Interviewer: Which surface of the target does this binder cover?

Designer: A largely hydrophobic one, spread over the helices of a Bacillus prophage protein and edged with polar side chains. The 92-residue minibinder lays its fourth helix along the middle, flanked by its first and third. All structures and outcomes here are computed predictions, untested by experiment.

Interviewer: The target sequence is: MTEIEQLEQIKKNILSLSMSMTDAPLRGLSESQIWTVNKTLENVLGKTDITTESLIRESHEKRWFKPNNK

The starting binder is: PSTRELLDRLSEVFDEFVEKQLAIESDEDIEEAVDLAEEMAEVIAQLAGNEEVLEGFRKFRADSSPKQMFQNMKFVLDFYLVILDYVEEQLQ

Co-folded model of the target and the binder:
């Protein structure tokens, strides 16, 4: 199994657990928590004007409708 | 550690996390699951080559009660998925 294949399997397993969980958690986040996550993503990804919710939604849509492809 | 060693470790920690997350009955159980989530953040930070992954998780945890961490664990896992997409792009 290649490293990419192993990583894709891990991502599928994480996604499976995430999809089994209730979506309500986003409503409980404070402004400080949201700011922290957005700043972390901006720093890691090198992007600006990112909302955590929009990135998570985009990631889920890719996995729901576009399985592991190049 | 090598990329393969980090991926093996992430898989192992995630499997432990799943068992603990599914068995939560108390705030102490939540804290144990969150400890495993922090271990995942540490491994993912190394895979991404960016310690801000772990620092971001720690700040989020510090601002959260056990119940908030439980309610928001789906969000934490989704955060990891976004970063792991980045890691995969770097490997290709």

What happens with the binder mutations p.Arg4Ala and p.Leu77Tyr?

Designer: Arg4, in helix 1, hydrogen-bonds to the backbone of target Met1, while Leu77, in helix 4, rests on target Ile14, Leu17 and Ser18. The variant scores level with its parent, meaning the best design so far, which only a higher-scoring variant replaces. Ala4 meets target Glu3 and Tyr77 adds target Met21, so there seems to be room for a ring but no evident reward.

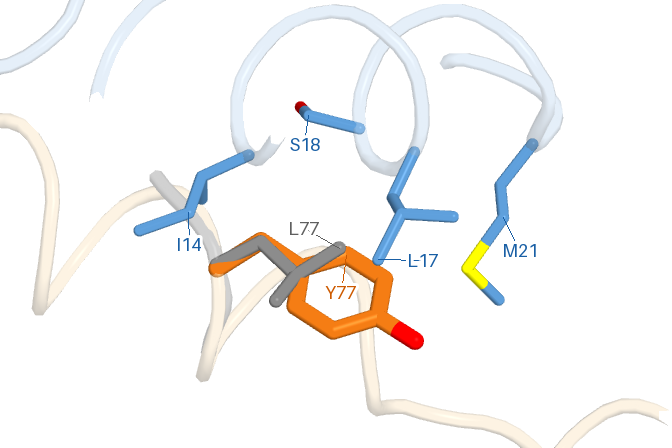
Binder p.Leu77Tyr beside target Ile14, Leu17, Ser18 and Met21, with the old side chain gray, the new orange and the target residues blue. Each close-up shows one of several predicted models, with close polar atoms joined by dashes; only those that persist from model to model count as bonds in the text.

Interviewer: And p.Lys59Arg with p.Leu84Ile?

Designer: Lys59, in helix 3, touches target Thr36, and Leu84, in helix 4, touches target Leu7 and Lys11. The pair is predicted to be tolerated, without gain. Arg59 only grazes the target, while Ile84 keeps both partners, as befits a conservative exchange.

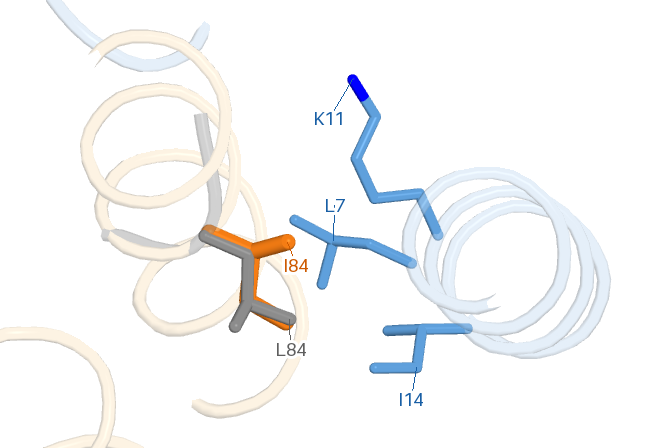
Binder p.Leu84Ile with target Leu7, Lys11 and Ile14.

Interviewer: What about p.Phe75Glu and p.Asp78Met, both in helix 4?

Designer: Phe75 sits among target Leu26, Leu29, Val37, Thr52 and Ile56, and Asp78 hydrogen-bonds to target Ser18 and His60. This variant scores about the same as the parent. Glu75 makes little contact, and Met78 lies against target Ile56 and His60. Either the ring is dispensable or the mutations offset each other.

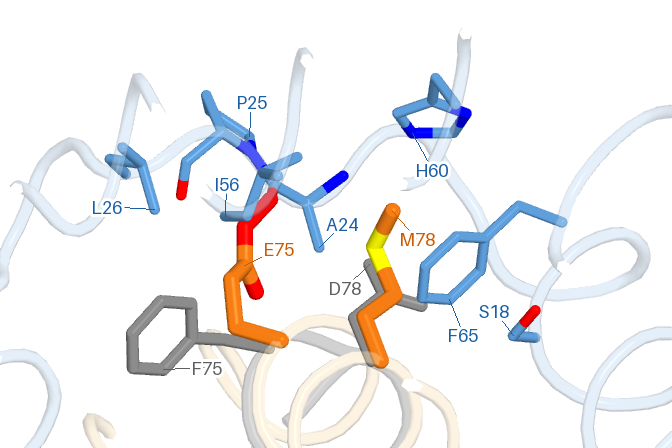
Binder p.Phe75Glu and p.Asp78Met near target Ser18, Leu26, Ile56 and His60.

Interviewer: How does p.Asp78Asn fare with p.Gln90Arg?

Designer: Besides its hydrogen bonds, Asp78 leans on target Ile56, while Gln90, late in helix 4, has no lasting target contact. The variant scores above the parent and takes its place, carrying both mutations forward. Asn78 keeps the bond to target Ser18 and shifts onto target Leu55, and binder Lys74 gains a salt bridge to target Asp23. A neutral amide may suit these greasy surroundings better than a charge. Arg90 stays clear of the target, though it could still contribute.

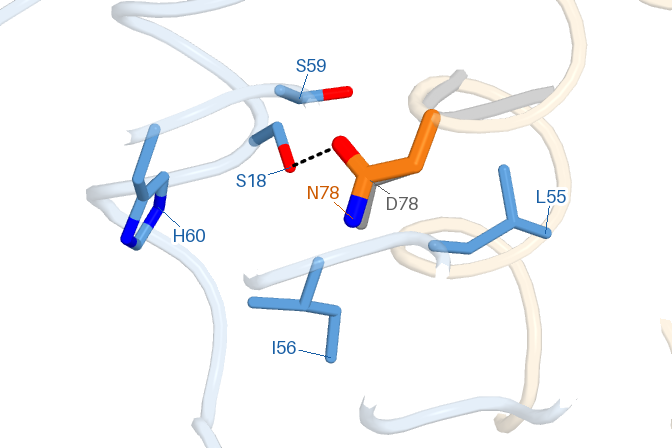
Binder p.Asp78Asn among target Ser18, Leu55, Ile56 and His60.

Interviewer: What does p.Glu52Ala do?

Designer: Glu52, in helix 3, hydrogen-bonds to target Asn43. Its replacement is predicted to be neutral. Ala52 still touches that residue without the bond, which suggests the bond is worth little.

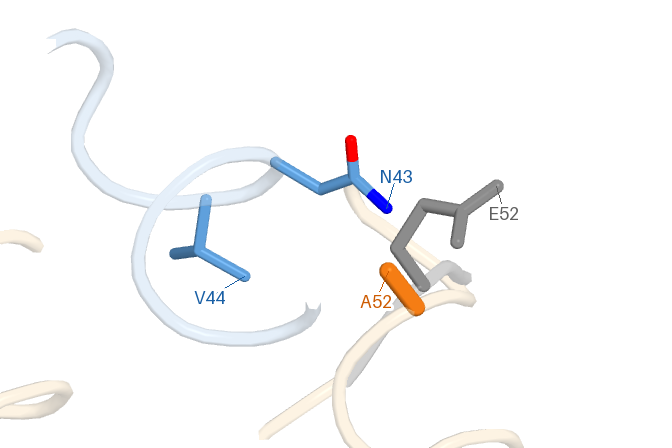
Binder p.Glu52Ala beside target Asn43 and Val44.

Interviewer: And p.Lys74Ser with p.Val87Met, in helix 4?

Designer: Lys74 has its salt bridge and lies along target Ser18, Met21 and Ile56, while Val87 touches target Leu7. Together the mutations are predicted to impair binding. Ser74 reaches only target Ser18, and Met87 merely brushes target Leu7. Losing lysine's reach and charge is a plausible cause, but either mutation could be responsible.

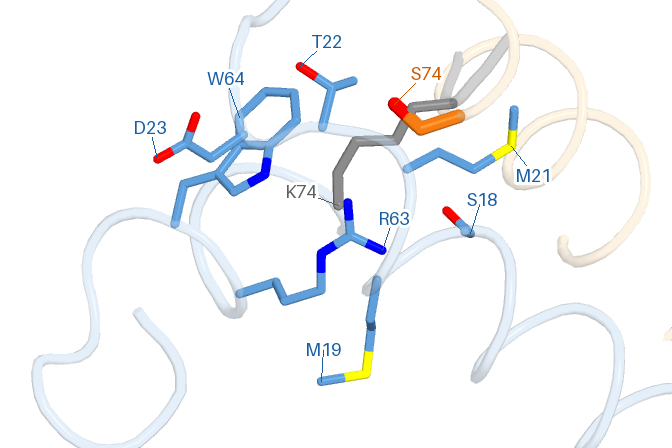
Binder p.Lys74Ser with target Ser18, Met21 and Asp23.

Interviewer: What comes of p.Phe14Trp?

Designer: Phe14, in helix 1, covers target Asn13, Ile14 and Leu17. The variant scores on a par with the parent. Trp14 covers the same residues, so the larger ring apparently finds nothing more to hold.

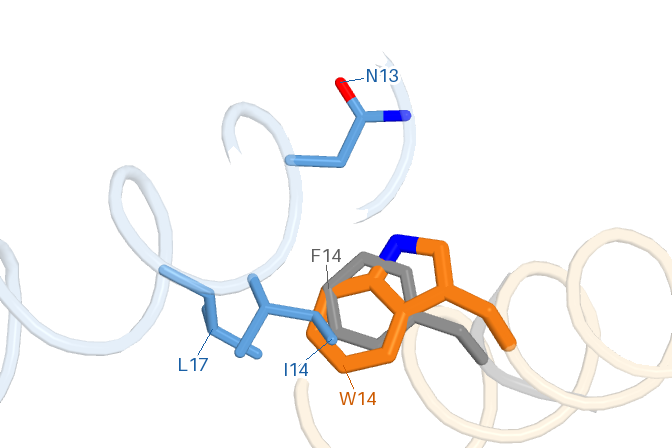
Binder p.Phe14Trp against target Asn13, Ile14 and Leu17.

Interviewer: And p.Thr3Ile?

Designer: Thr3, at the start of helix 1, touches target Glu3. Predicted binding is essentially unchanged. Ile3 keeps that neighbour, whose charged side chain probably offers little to a more hydrophobic partner.

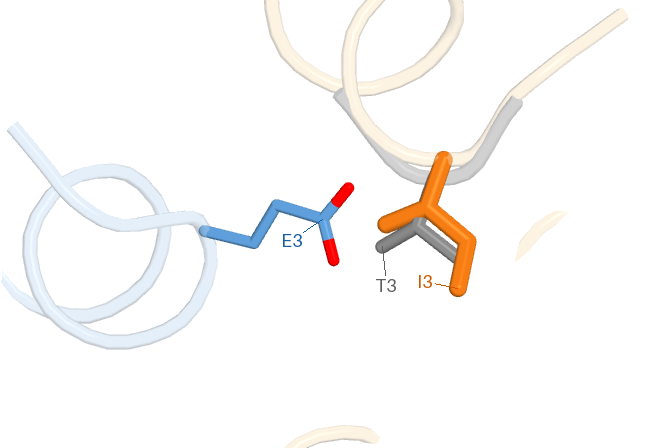
Binder p.Thr3Ile next to target Glu3.

Interviewer: How about p.Ala48Glu with p.Gly56Tyr?

Designer: Ala48, in helix 2, has no regular target partner, and Gly56, in helix 3, skims target Thr36 and Thr40. This combination scores below the parent. Glu48 stays off the target, and Tyr56 meets target Thr40 and hydrogen-bonds to target Asn43, but binder Asn50 and Tyr86 lose target Val44. The added bulk may disturb nearby packing, although the new charge could also matter.

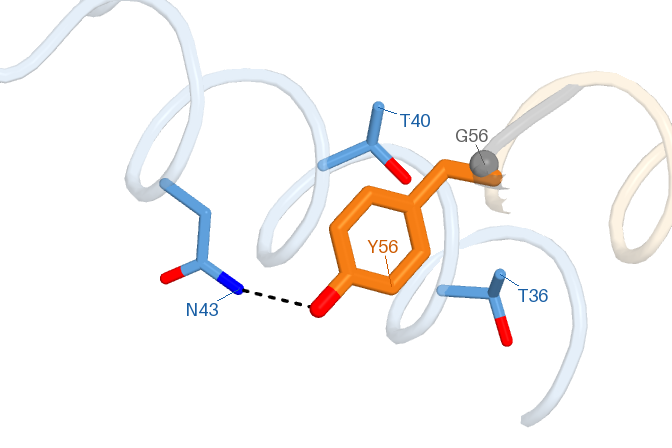
Binder p.Gly56Tyr with target Thr36, Thr40 and Asn43.

Interviewer: What of p.Leu7Ile with p.Gln68Phe?

Designer: Binder Leu7, in helix 1, contacts target Glu3, Gln6, Leu7 and Ile10, while Gln68, early in helix 4, has no persistent contact. The pair is predicted to be tolerated, and no more. Ile7 lets go of target Ile10 and Phe68 picks up target Leu29 and Gln33, perhaps an even trade.

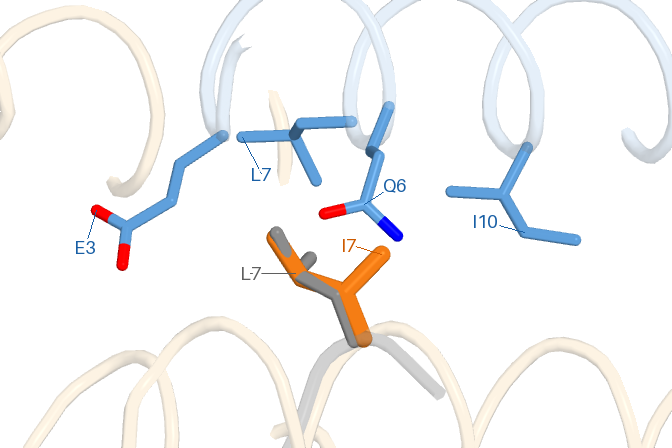
Binder p.Leu7Ile among target Glu3, Gln6, Leu7 and Ile10.

Interviewer: And p.Asn78Phe with p.Leu84Val?

Designer: Asn78 bonds to target Ser18 and touches target Leu55, while Leu84 spans target Leu7 and Lys11. These mutations are predicted to be damaging together. Phe78 spreads over target Leu55, Ile56, Ser59 and Trp64 but forfeits the hydrogen bond, and the shorter Val84 misses target Leu7. Either loss might outweigh the added packing.

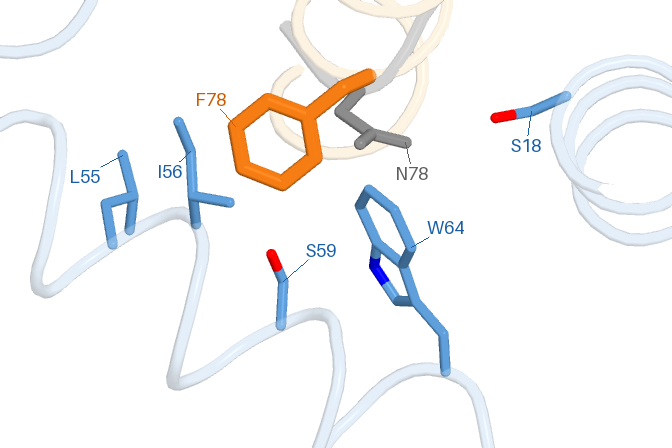
Binder p.Asn78Phe near target Ser18, Leu55, Ile56, Ser59 and Trp64.

Interviewer: What happens with p.Ser11Leu and p.Val53Ser?

Designer: Ser11, in helix 1, meets target Ile10, and Val53, in helix 3, meets target Val44. The variant scores below the parent. Leu11 finds no new partner, Ser53 hardly reaches the target, and binder Asn50 loses target Val44. Poorer cover of that hydrophobic valine is a likely reason, though neither mutation appears alone.

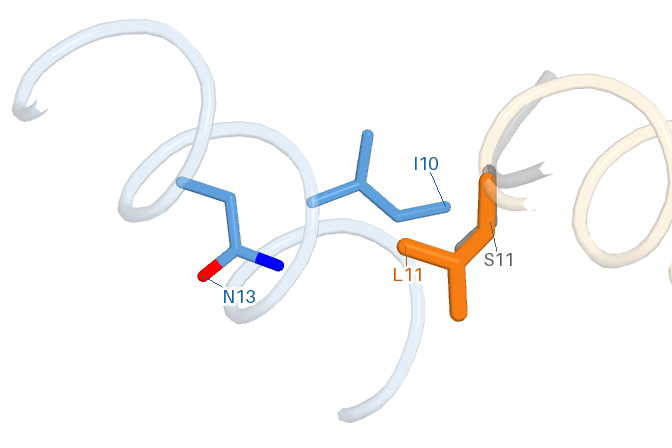
Binder p.Ser11Leu beside target Ile10 and Asn13.

Interviewer: And p.Phe14Met?

Designer: This removes the ring lying on target Asn13, Ile14 and Leu17. It makes no appreciable difference to predicted binding. Met14 keeps those partners, suggesting that a sizeable hydrophobic side chain suffices, aromatic or not.

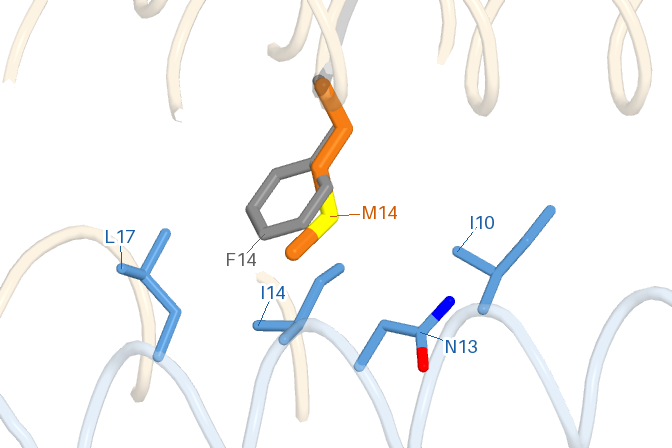
Binder p.Phe14Met with target Ile10, Asn13, Ile14 and Leu17.

Interviewer: What does p.Val82Trp do?

Designer: Val82, in helix 4, rests on target Leu55. Variant and parent score about alike. Trp82 adds target Leu45, Ile50, Glu58, Ser59 and Lys62, plus a hydrogen bond to the backbone of target Leu55. The contacts do not explain why nothing is gained.

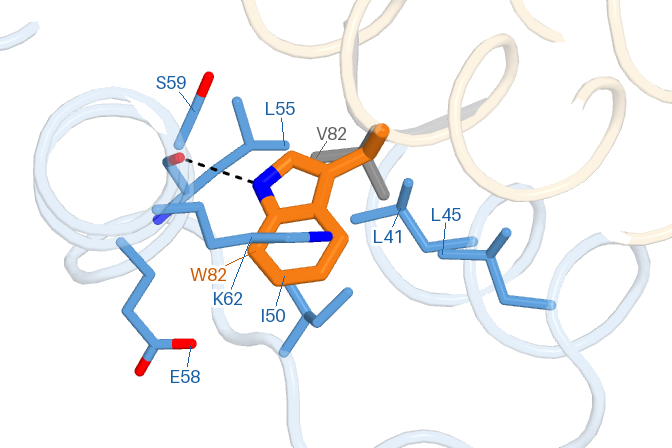
Binder p.Val82Trp among target Leu45, Ile50, Leu55, Glu58 and Lys62.

Interviewer: How about p.Asn72Leu with p.Leu84Phe?

Designer: Asn72, in helix 4, bonds to the backbone of target Arg27 and touches target Leu29, while Leu84 sits on target Leu7 and Lys11. The pair is predicted to impair binding. Leu72 touches target Ala24 and Leu29 without that bond, and Phe84 extends to target Ile10 and Ile14. The lost bond or crowding by the ring could be the cause.

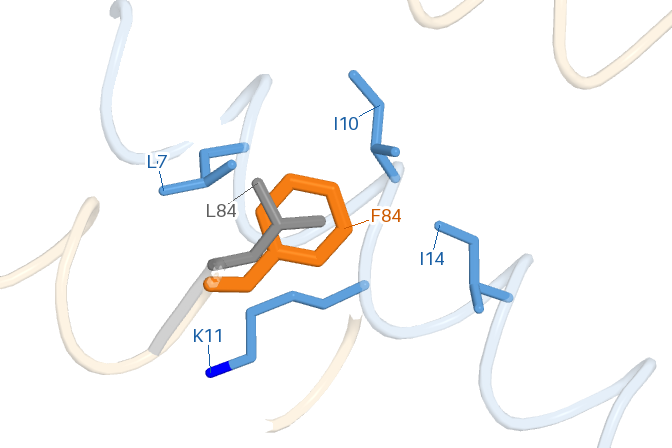
Binder p.Leu84Phe against target Leu7, Ile10, Lys11 and Ile14.

Interviewer: And p.Leu81Gln with p.Asp85Tyr, also in helix 4?

Designer: Leu81 nestles against target Lys11, Ile14 and Leu15, and Asp85 forms salt bridges with target Lys11 and Arg63. The combination is predicted to be damaging. Gln81 keeps its neighbours and bonds to the backbone of target Lys11, while Tyr85 trades the salt bridges for contact with target Trp64. A polar group in a hydrophobic patch and the lost charge pairing may both be costly.

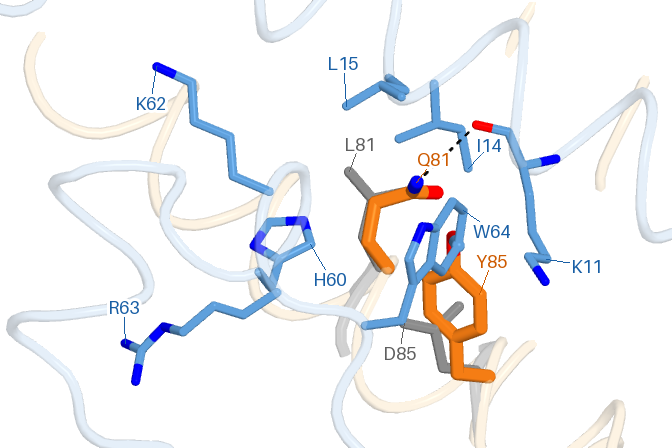
Binder p.Leu81Gln and p.Asp85Tyr with target Lys11, Ile14, Leu15, Arg63 and Trp64.

Interviewer: What about p.Gln21Leu with p.Asn78Asp?

Designer: Gln21, in helix 1, grazes target Leu17 and Met21, and Asn78 engages target Ser18 and Leu55. This variant scores below the parent. Leu21 settles on target Leu17. Asp78 returns to target Ile56 and His60, and binder Lys74 loses its salt bridge. That mirrors the earlier change at 78 and supports a preference for asparagine, although each comparison includes another mutation.

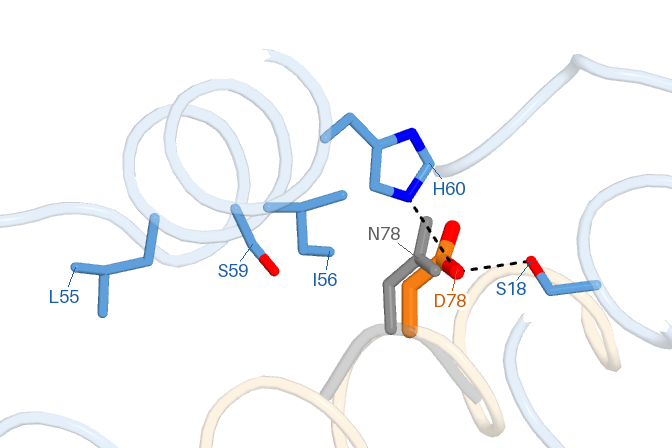
Binder p.Asn78Asp among target Ser18, Leu55, Ile56 and His60.

Interviewer: And p.Phe75Leu?

Designer: In the parent, Phe75 contacts target Leu29, Val37, Thr52 and Leu55. The mutation is predicted to improve binding by a large margin, and it is kept. Leu75 retains only target Thr52 and Leu55, while binder Ile83 gains target Leu45. The contacts alone do not explain such a gain, but a smaller side chain may let helix 4 seat better. Glutamate, also smaller, brings no gain alongside Met78, so staying hydrophobic may matter too.

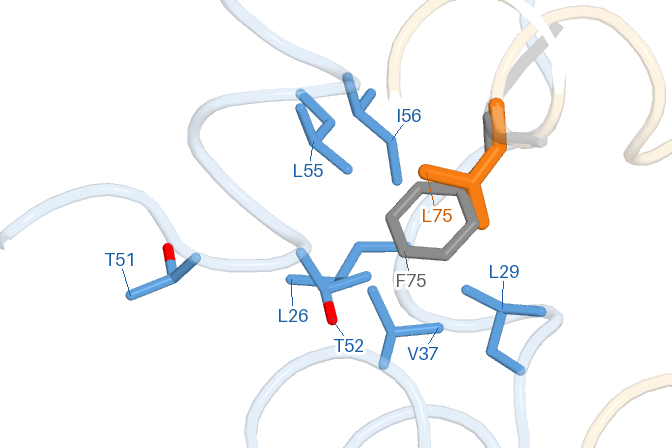
Binder p.Phe75Leu near target Leu29, Val37, Thr52 and Leu55.

Interviewer: Which design is best overall?

Designer: The one carrying p.Phe75Leu, p.Asp78Asn and p.Gln90Arg. It scores far above the start, and its interface is predicted with confidence. Its sequence is: PSTRELLDRLSEVFDEFVEKQLAIESDEDIEEAVDLAEEMAEVIAQLAGNEEVLEGFRKFRADSSPKQMFQNMKLVLNFYLVILDYVEERLQ

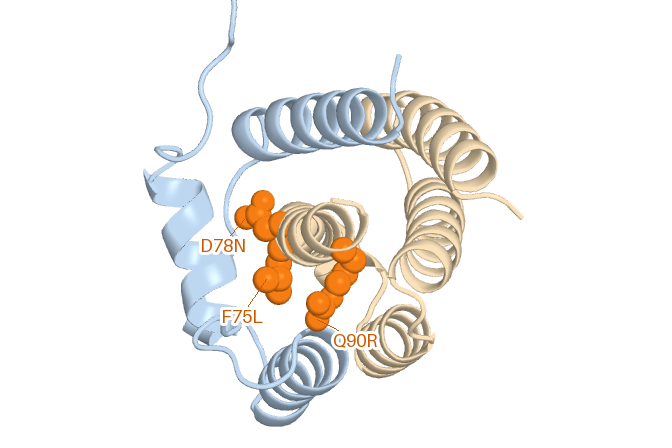
The whole final complex, with the target pale blue, the binder pale orange and the side chains that differ from the start as orange spheres.

Interviewer: So what does this target want from a binder?

Designer: The predictions favor a hydrophobic face of moderately sized side chains on helix 4. Leucine at 75, against target Thr52 and Leu55, has the clearest support. Binder Leu77, Leu81 and Leu84 line the target's first helix, and binder Phe79 covers target Thr40 and Leu41. The favored polar partners are Asn78 for target Ser18, Lys74 for target Asp23 and Asp85 for target Lys11. The flanking helices allow some freedom: binder position 14 accepts phenylalanine, tryptophan or methionine, and 3 and 52 tolerate the substitutions tried.

The warnings come from paired mutations and are less certain. In the binder, the predictions discourage shortening Lys74, making 53 or 81 polar, removing the charge at 85, replacing asparagine at 72 or 78, adding bulk at 56, and straying from leucine's size at 84. They favor fit over sheer contact, since no variant that adds or enlarges an aromatic ring scores above its parent.